A proline in a helix near the N-terminus, with a rigid ring and no side-chain hydrogen-bonding groups, is the landmark of this site on a PaaI family thioesterase from Gammaproteobacteria. The site also takes in nearby loops and strands, and the binder is a nanobody. All structures and outcomes here come from computation, so each verdict reflects a predicted interface and no measured affinity.

Target sequence: MNDSENPKLEAVRQLPLHRHLGVTDLTAGEGRSELWLTVGEASTNPAGVLHGGVLYMLCDVASYTALLSVLDHAREAATHDIHVSVMAPATPGERVRFCGRVVQQGKRLVFTEAEARAGDRLLATARVTKTVFTPRGG

Starting nanobody: EVQLVESGGGQVETGGSLRLSCQASGSTSSILAMAWFRQRPGKEREFVATIVIVNDPTTYGSSVKGRFTISRDNAKSTVYLQMNSLKPEDTAVYYCYAWMFFSQSWGQGTQVTVSS

Backbone model:
Amino acid sequence: MNDSENPKLEAVRQLPLHRHLGVTDLTAGEGRSELWLTVGEASTNPAGVLHGGVLYMLCDVASYTALLSVLDHAREAATHDIHVSVMAPATPGERVRFCGRVVQQGKRLVFTEAEARAGDRLLATARVTKTVFTPRGG
Amino acid sequence: EVQLVESGGGQVETGGSLRLSCQASGSTSSILAMAWFRQRPGKEREFVATIVIVNDPTTYGSSVKGRFTISRDNAKSTVYLQMNSLKPEDTAVYYCYAWMFFSQSWGQGTQVTVSS
Repeated sequence: MNDSENPKLEAVRQLPLHRHLGVTDLTAGEGRSELWLTVGEASTNPAGVLHGGVLYMLCDVASYTALLSVLDHAREAATHDIHVSVMAPATPGERVRFCGRVVQQGKRLVFTEAEARAGDRLLATARVTKTVFTPRGG
Repeated sequence: EVQLVESGGGQVETGGSLRLSCQASGSTSSILAMAWFRQRPGKEREFVATIVIVNDPTTYGSSVKGRFTISRDNAKSTVYLQMNSLKPEDTAVYYCYAWMFFSQSWGQGTQVTVSS
């Protein structure tokens, strides 16, 4: 996958929350994205498995970065809605791969999907709808 | 609101160097990233370089990588673009850009002309 030149991708990589959780290896190009998380203390729930909210959030990040890879650099996107089905747990030390893809790009709405896997084990799938807009100032 | 003022443009011979500056003012604490874009004659605006305010990581467009360097003054909201080994195809209006997610700002642009 050829990495996109959208400058906002580096800001996503450097976001304090993403760095705190241990998100690594974010790449995005051609309407697809990939990022990784090793399950650790900051990303586990009280039962000691990968926190469902982290799954929701990183599926959203995968969706957003996939979109950034094909979005005009002067346009922006925000999440309209997200639906996540969680199918299996992940435990500390496991490496989780999140993949996003743009499914259809309409005028104001973009439909995307994401999934999370530990090896071959499917942990979650997501559908994410983004609204696109031009930020104030052009 | 963030206002951006570029400076440092001008005319230089092929192989020469220029340093562009961009001074940000206003609500500068809201800036997430600053970047340079350029618009070459008859072309669409294109990405040149970016610096992210958190930890100052940088990225470059493929046409300028290895020749241009973006940097930031520590205590000032000023961003620089050092342009080395300039070529005629680098002739463009260079725009400073600031990104605040729900808002963004563009400078007025500064002309760079690289002569043969």

Numbering runs sequentially along each chain, without an antibody scheme. Each step mutates the incumbent, the best nanobody so far.

Problem: How does W99T, in CDR3, fare against the starting design?

Solution: It comes out far behind in the prediction. W99 lies against the target's K8 and A11 and hydrogen-bonds to its E76. Threonine is probably too short to bridge that helix and strand, and the variant has no reliable pose.

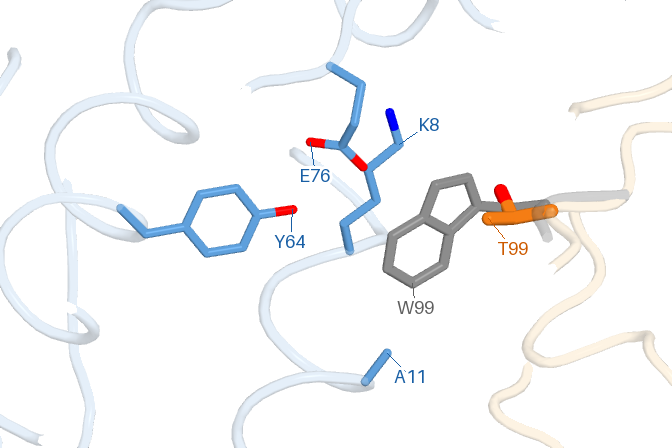
W99T overlaid on the earlier pose near target K8, A11 and E76, with the old side chain gray, the new one orange and target residues blue. Only one of the repeated predictions is pictured each time, with dashes for its possible hydrogen bonds; the text follows the consensus of the predictions, so the two can differ.

Problem: What about a larger, nonpolar replacement, W99L?

Solution: This also falls far behind, with its placement uncertain. Leucine offers hydrophobic surface, but lacks both tryptophan's broad ring and a hydrogen-bond donor for target E76.

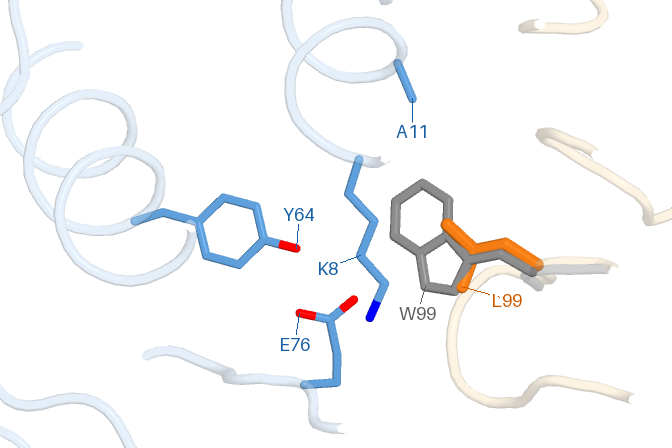
W99L overlaid on the earlier pose, beside target K8, A11, Y64 and E76.

Problem: How does the aromatic mutation W99Y compare?

Solution: Tyrosine finishes far behind too, so W99 stays. Even a ring with a donor yields no dependable pose, suggesting that tryptophan's particular shape and donor position matter.

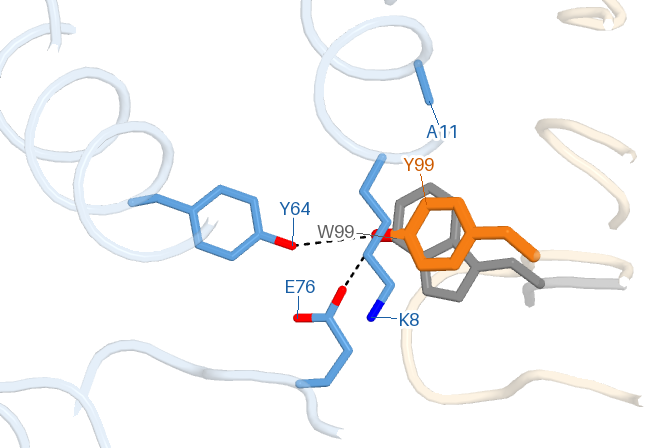
W99Y with target K8, A11, Y64 and E76.

Problem: Further along CDR3, what does S103P do?

Solution: The prediction puts it far behind. S103 rests against target R136, whose backbone pairs with the binder's F102 and Q104. Proline may bend this stretch out of register, though the variant cannot be placed well enough to tell.

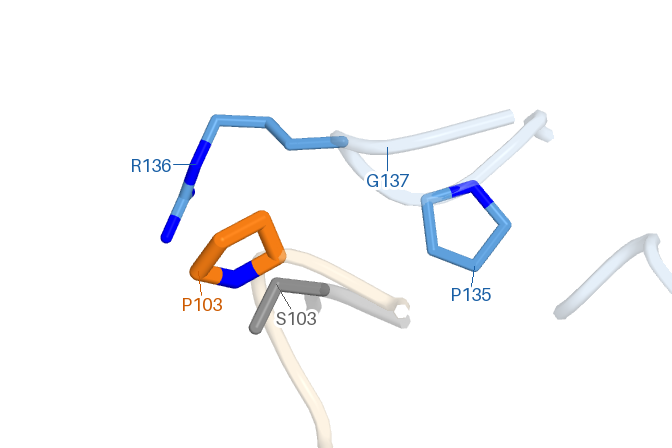
S103P overlaid on the earlier pose, near target P135, R136 and G137.

Problem: What follows from combining P57N in CDR2 with F102L in CDR3?

Solution: The pair comes out ahead in the prediction and is carried forward. N57 keeps proline's contact with target Q14 but leaves E10. L102 still meets target F133, adds A78, and trades a backbone hydrogen bond with R136 for one with E76.

Elsewhere, the binder's A35 gains target P7, and V54 gains Q14 and P16. The binder's F101 and S103 lose their packing against E76 and R136, respectively, and Q104 loses its hydrogen bond to A74. The smaller leucine may let CDR3 settle against the target's strand, but neither mutation can be credited alone.

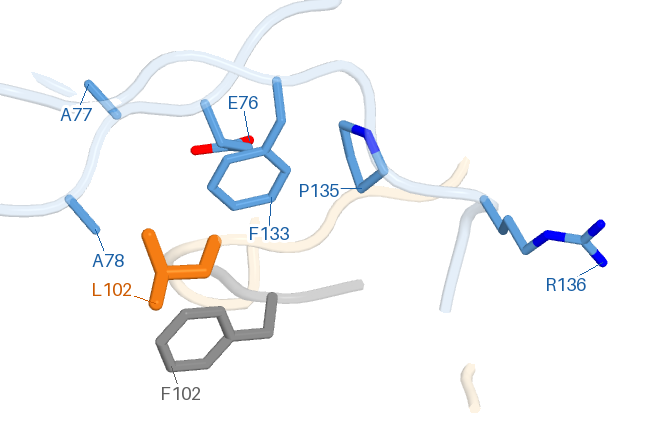
F102L with target E76, A78, F133 and R136.

Problem: Where does T50I in CDR2, together with Y97K in CDR3, land?

Solution: It lands far behind the new incumbent, without a trustworthy pose. Both original residues touch target P7. Lysine replaces an aromatic partner for that proline with a flexible, charged one, while isoleucine adds bulk. Either could be responsible.

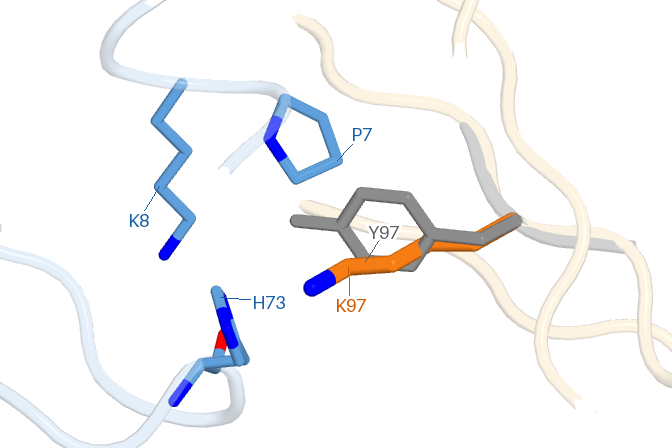
Y97K overlaid on the earlier pose, near target P7, K8 and H73.

Problem: How do the CDR2 mutations V52F and N55Q fare together?

Solution: They trail by a wide margin. In the incumbent, V52 fits against target E10, A11 and Q14, and N55 touches and hydrogen-bonds to Q14. Larger side chains may crowd this helix, but the variant's own contacts are unresolved.

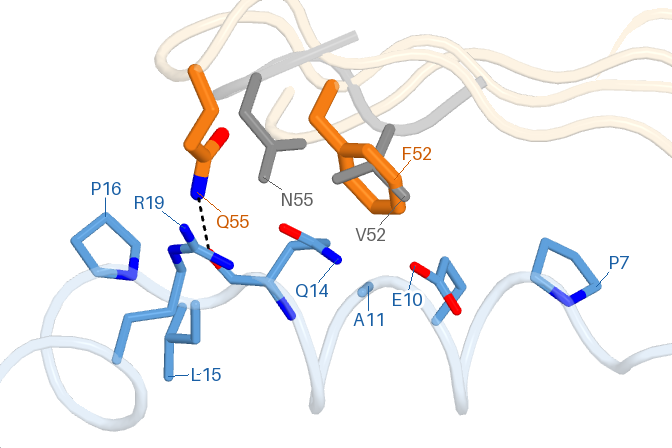
V52F and N55Q with target E10, A11, Q14 and their neighbours.

Problem: What is the effect of T59N in CDR2 plus S105Y in CDR3?

Solution: This step comes out behind. T59 hydrogen-bonds to the backbone of target S4 and leans on E10, whereas N59 hydrogen-bonds to E10. Y105 lies against target G138, where serine only grazed G137. The new contacts may not repay the lost backbone bond, although the two mutations are not separated.

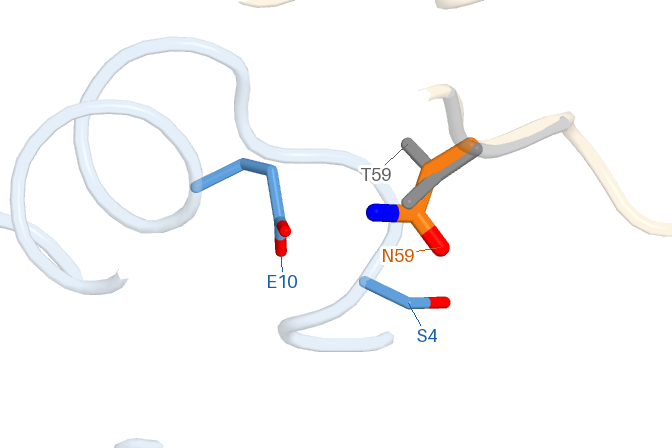
T59N with target S4 and E10.

Problem: In CDR1, what happens with A33V?

Solution: The design drops far behind and has no dependable placement. A33 only brushes target P7 and A11. Light contact need not mean spare room, and branched valine may crowd either the helix or neighbouring binder residues.

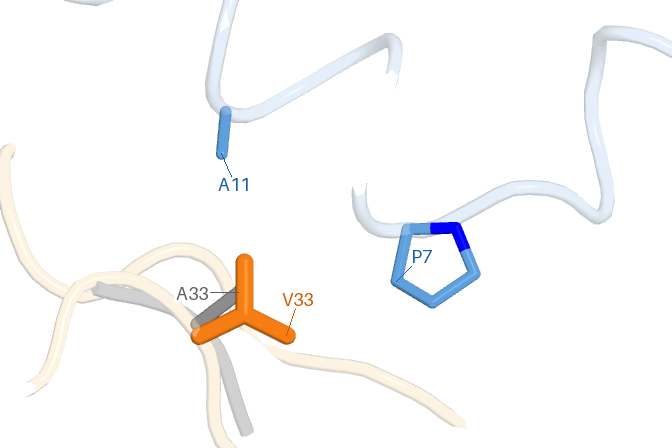
A33V with target P7 and A11.

Problem: How does T59H paired with S103G compare with the incumbent?

Solution: It comes out far behind in the prediction. Histidine removes the threonine that bonds to target S4, while glycine may loosen CDR3 where S103 skims target E76 and P135. With no reliable pose, the cause remains open.

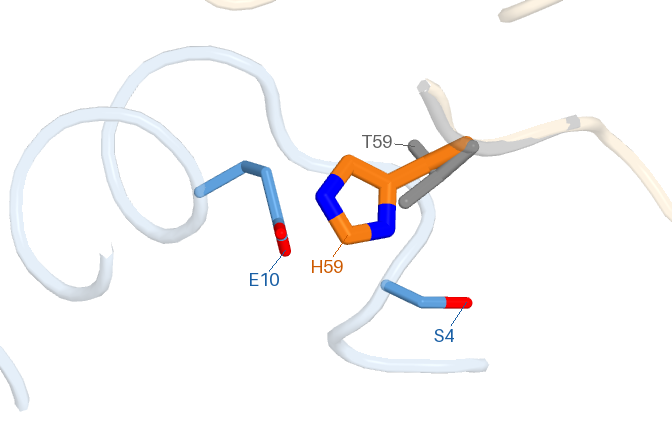
T59H overlaid on the earlier pose, beside target S4 and E10.

Problem: What does N55D do as a single mutation in CDR2?

Solution: It leaves the design far behind, with an uncertain pose. Aspartate is about the size of asparagine, but its charged side chain cannot donate a hydrogen bond to target Q14. The lost donor, the added charge or both probably account for the result.

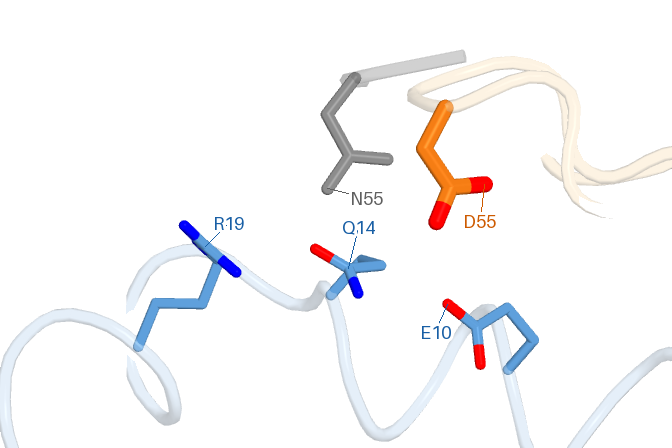
N55D with target E10, Q14 and R19.

Problem: And N55H combined with Y97F?

Solution: Again the prediction is far behind, and no clear pose emerges. Histidine changes the shape of the group facing target Q14. Phenylalanine keeps a ring for target P7 but gives up the hydroxyl. This step cannot apportion the loss between them.

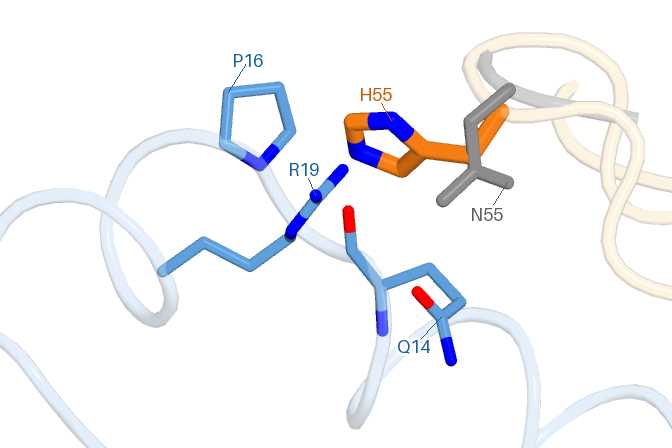
N55H overlaid on the earlier pose, near target Q14, P16 and R19.

Problem: How do the adjacent mutations V54G and N55L perform?

Solution: They finish far behind. Glycine removes the side chain covering target Q14 and P16, and leucine cannot reproduce N55's hydrogen bond to Q14. Both losses plausibly contribute, though the variant is not reliably placed.

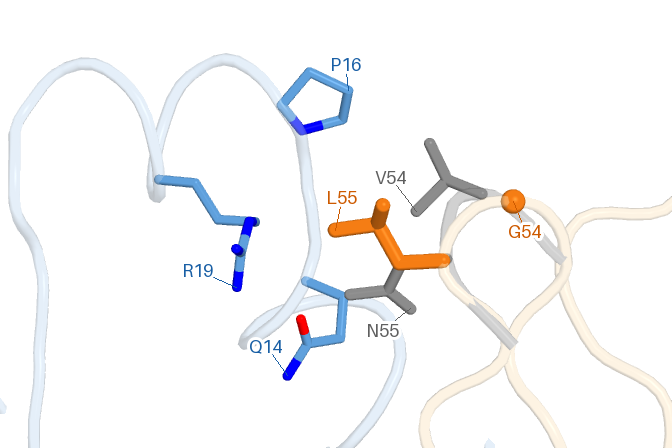
V54G and N55L with target Q14, P16 and R19.

Problem: Back in CDR3, what is the result of F101G?

Solution: Glycine comes out far behind, without a settled pose. In this incumbent F101 rests against target Y64. Removing the ring may cost both that aromatic contact and some of the loop's stiffness.

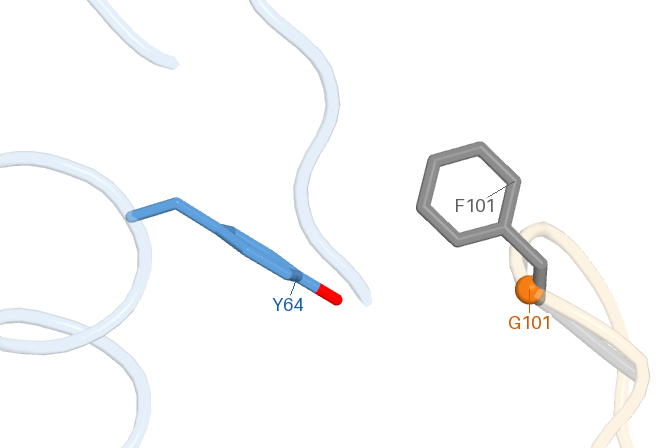
F101G with target Y64.

Problem: What happens when Q104N shortens a CDR3 side chain by one carbon?

Solution: It moves ahead in the prediction and becomes the incumbent. Like glutamine, N104 touches target A74 and hydrogen-bonds to E76 and the backbone of H73, but it adds a bond to the backbone of A74. The binder's Y97 also gains packing against H73 and a hydrogen bond to its backbone. The shorter amide seems to let CDR3 fit this target loop more closely.

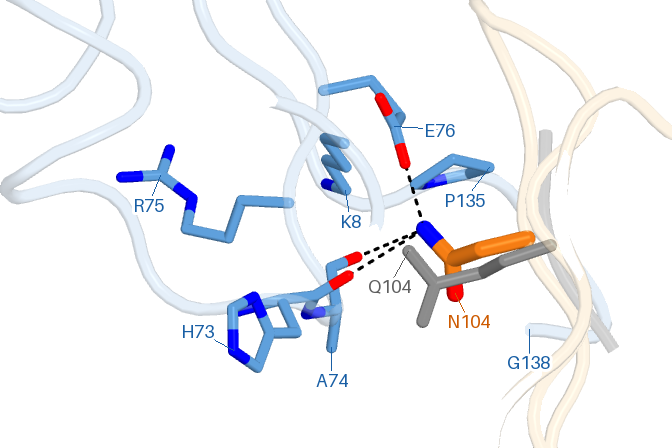
Q104N with target H73, A74, R75 and E76.

Problem: On that background, how does N57Y together with F101G fare?

Solution: The pair comes out ahead, and both mutations are kept. Y57 spans target E10 and Q14, where asparagine met only Q14. G101 makes just glancing contact with target Y64 and E76, and the binder's L102 loses F133.

Tyrosine's broad face may cover the helix well enough to offset those losses. However, the earlier F101G variant lacked both Y57 and N104, so either could explain why glycine is now tolerated. Nothing shows that glycine itself helps.

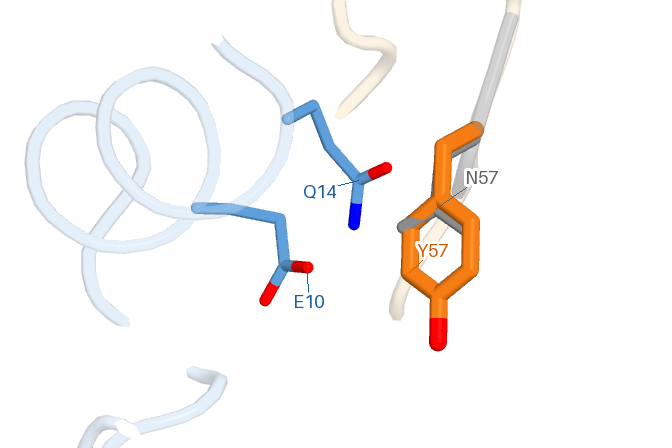
N57Y with target E10 and Q14.

The best design overall carries P57Y, F101G, F102L and Q104N relative to the start. It comes out far ahead of the starting nanobody in the prediction, with a confidently modelled interface.

Final nanobody: EVQLVESGGGQVETGGSLRLSCQASGSTSSILAMAWFRQRPGKEREFVATIVIVNDYTTYGSSVKGRFTISRDNAKSTVYLQMNSLKPEDTAVYYCYAWMGLSNSWGQGTQVTVSS

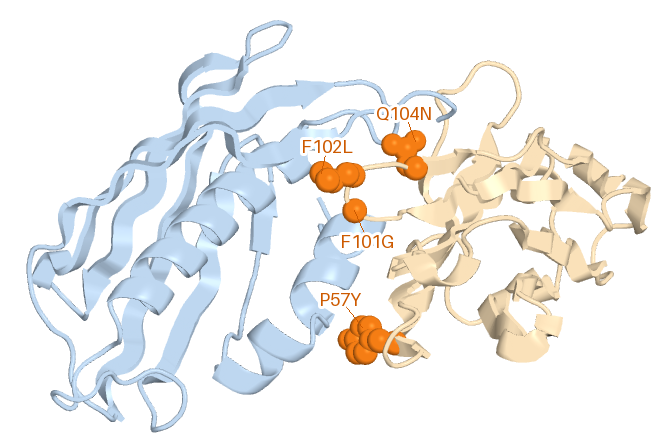
The whole final complex, with the target pale blue, the binder pale orange and side chains that differ from the start as orange spheres.

The predictions favor a binder that surrounds target P7 with aromatic and small side chains, here A35, F37, F47, T50 and Y97. Around target Q14, they favor compact valines at binder positions 52 and 54, the neutral amide of N55 and, in the combination tested, tyrosine at 57. The binder's T59 supplies a hydrogen bond to the backbone of target S4.

In CDR3, they favor tryptophan at 99 to bridge target K8, A11 and E76, and a short amide at 104 to bond with target H73, A74 and E76. Leucine at 102 is supported only as part of a pair, and glycine at 101 only alongside Y57 and N104.

The clearest things to avoid are replacing W99, putting valine at 33, aspartate at 55 or proline at 103. Extra bulk at 50 or 52 and replacements of V54, T59 or Y97 also come out behind, although that evidence rests on paired mutations.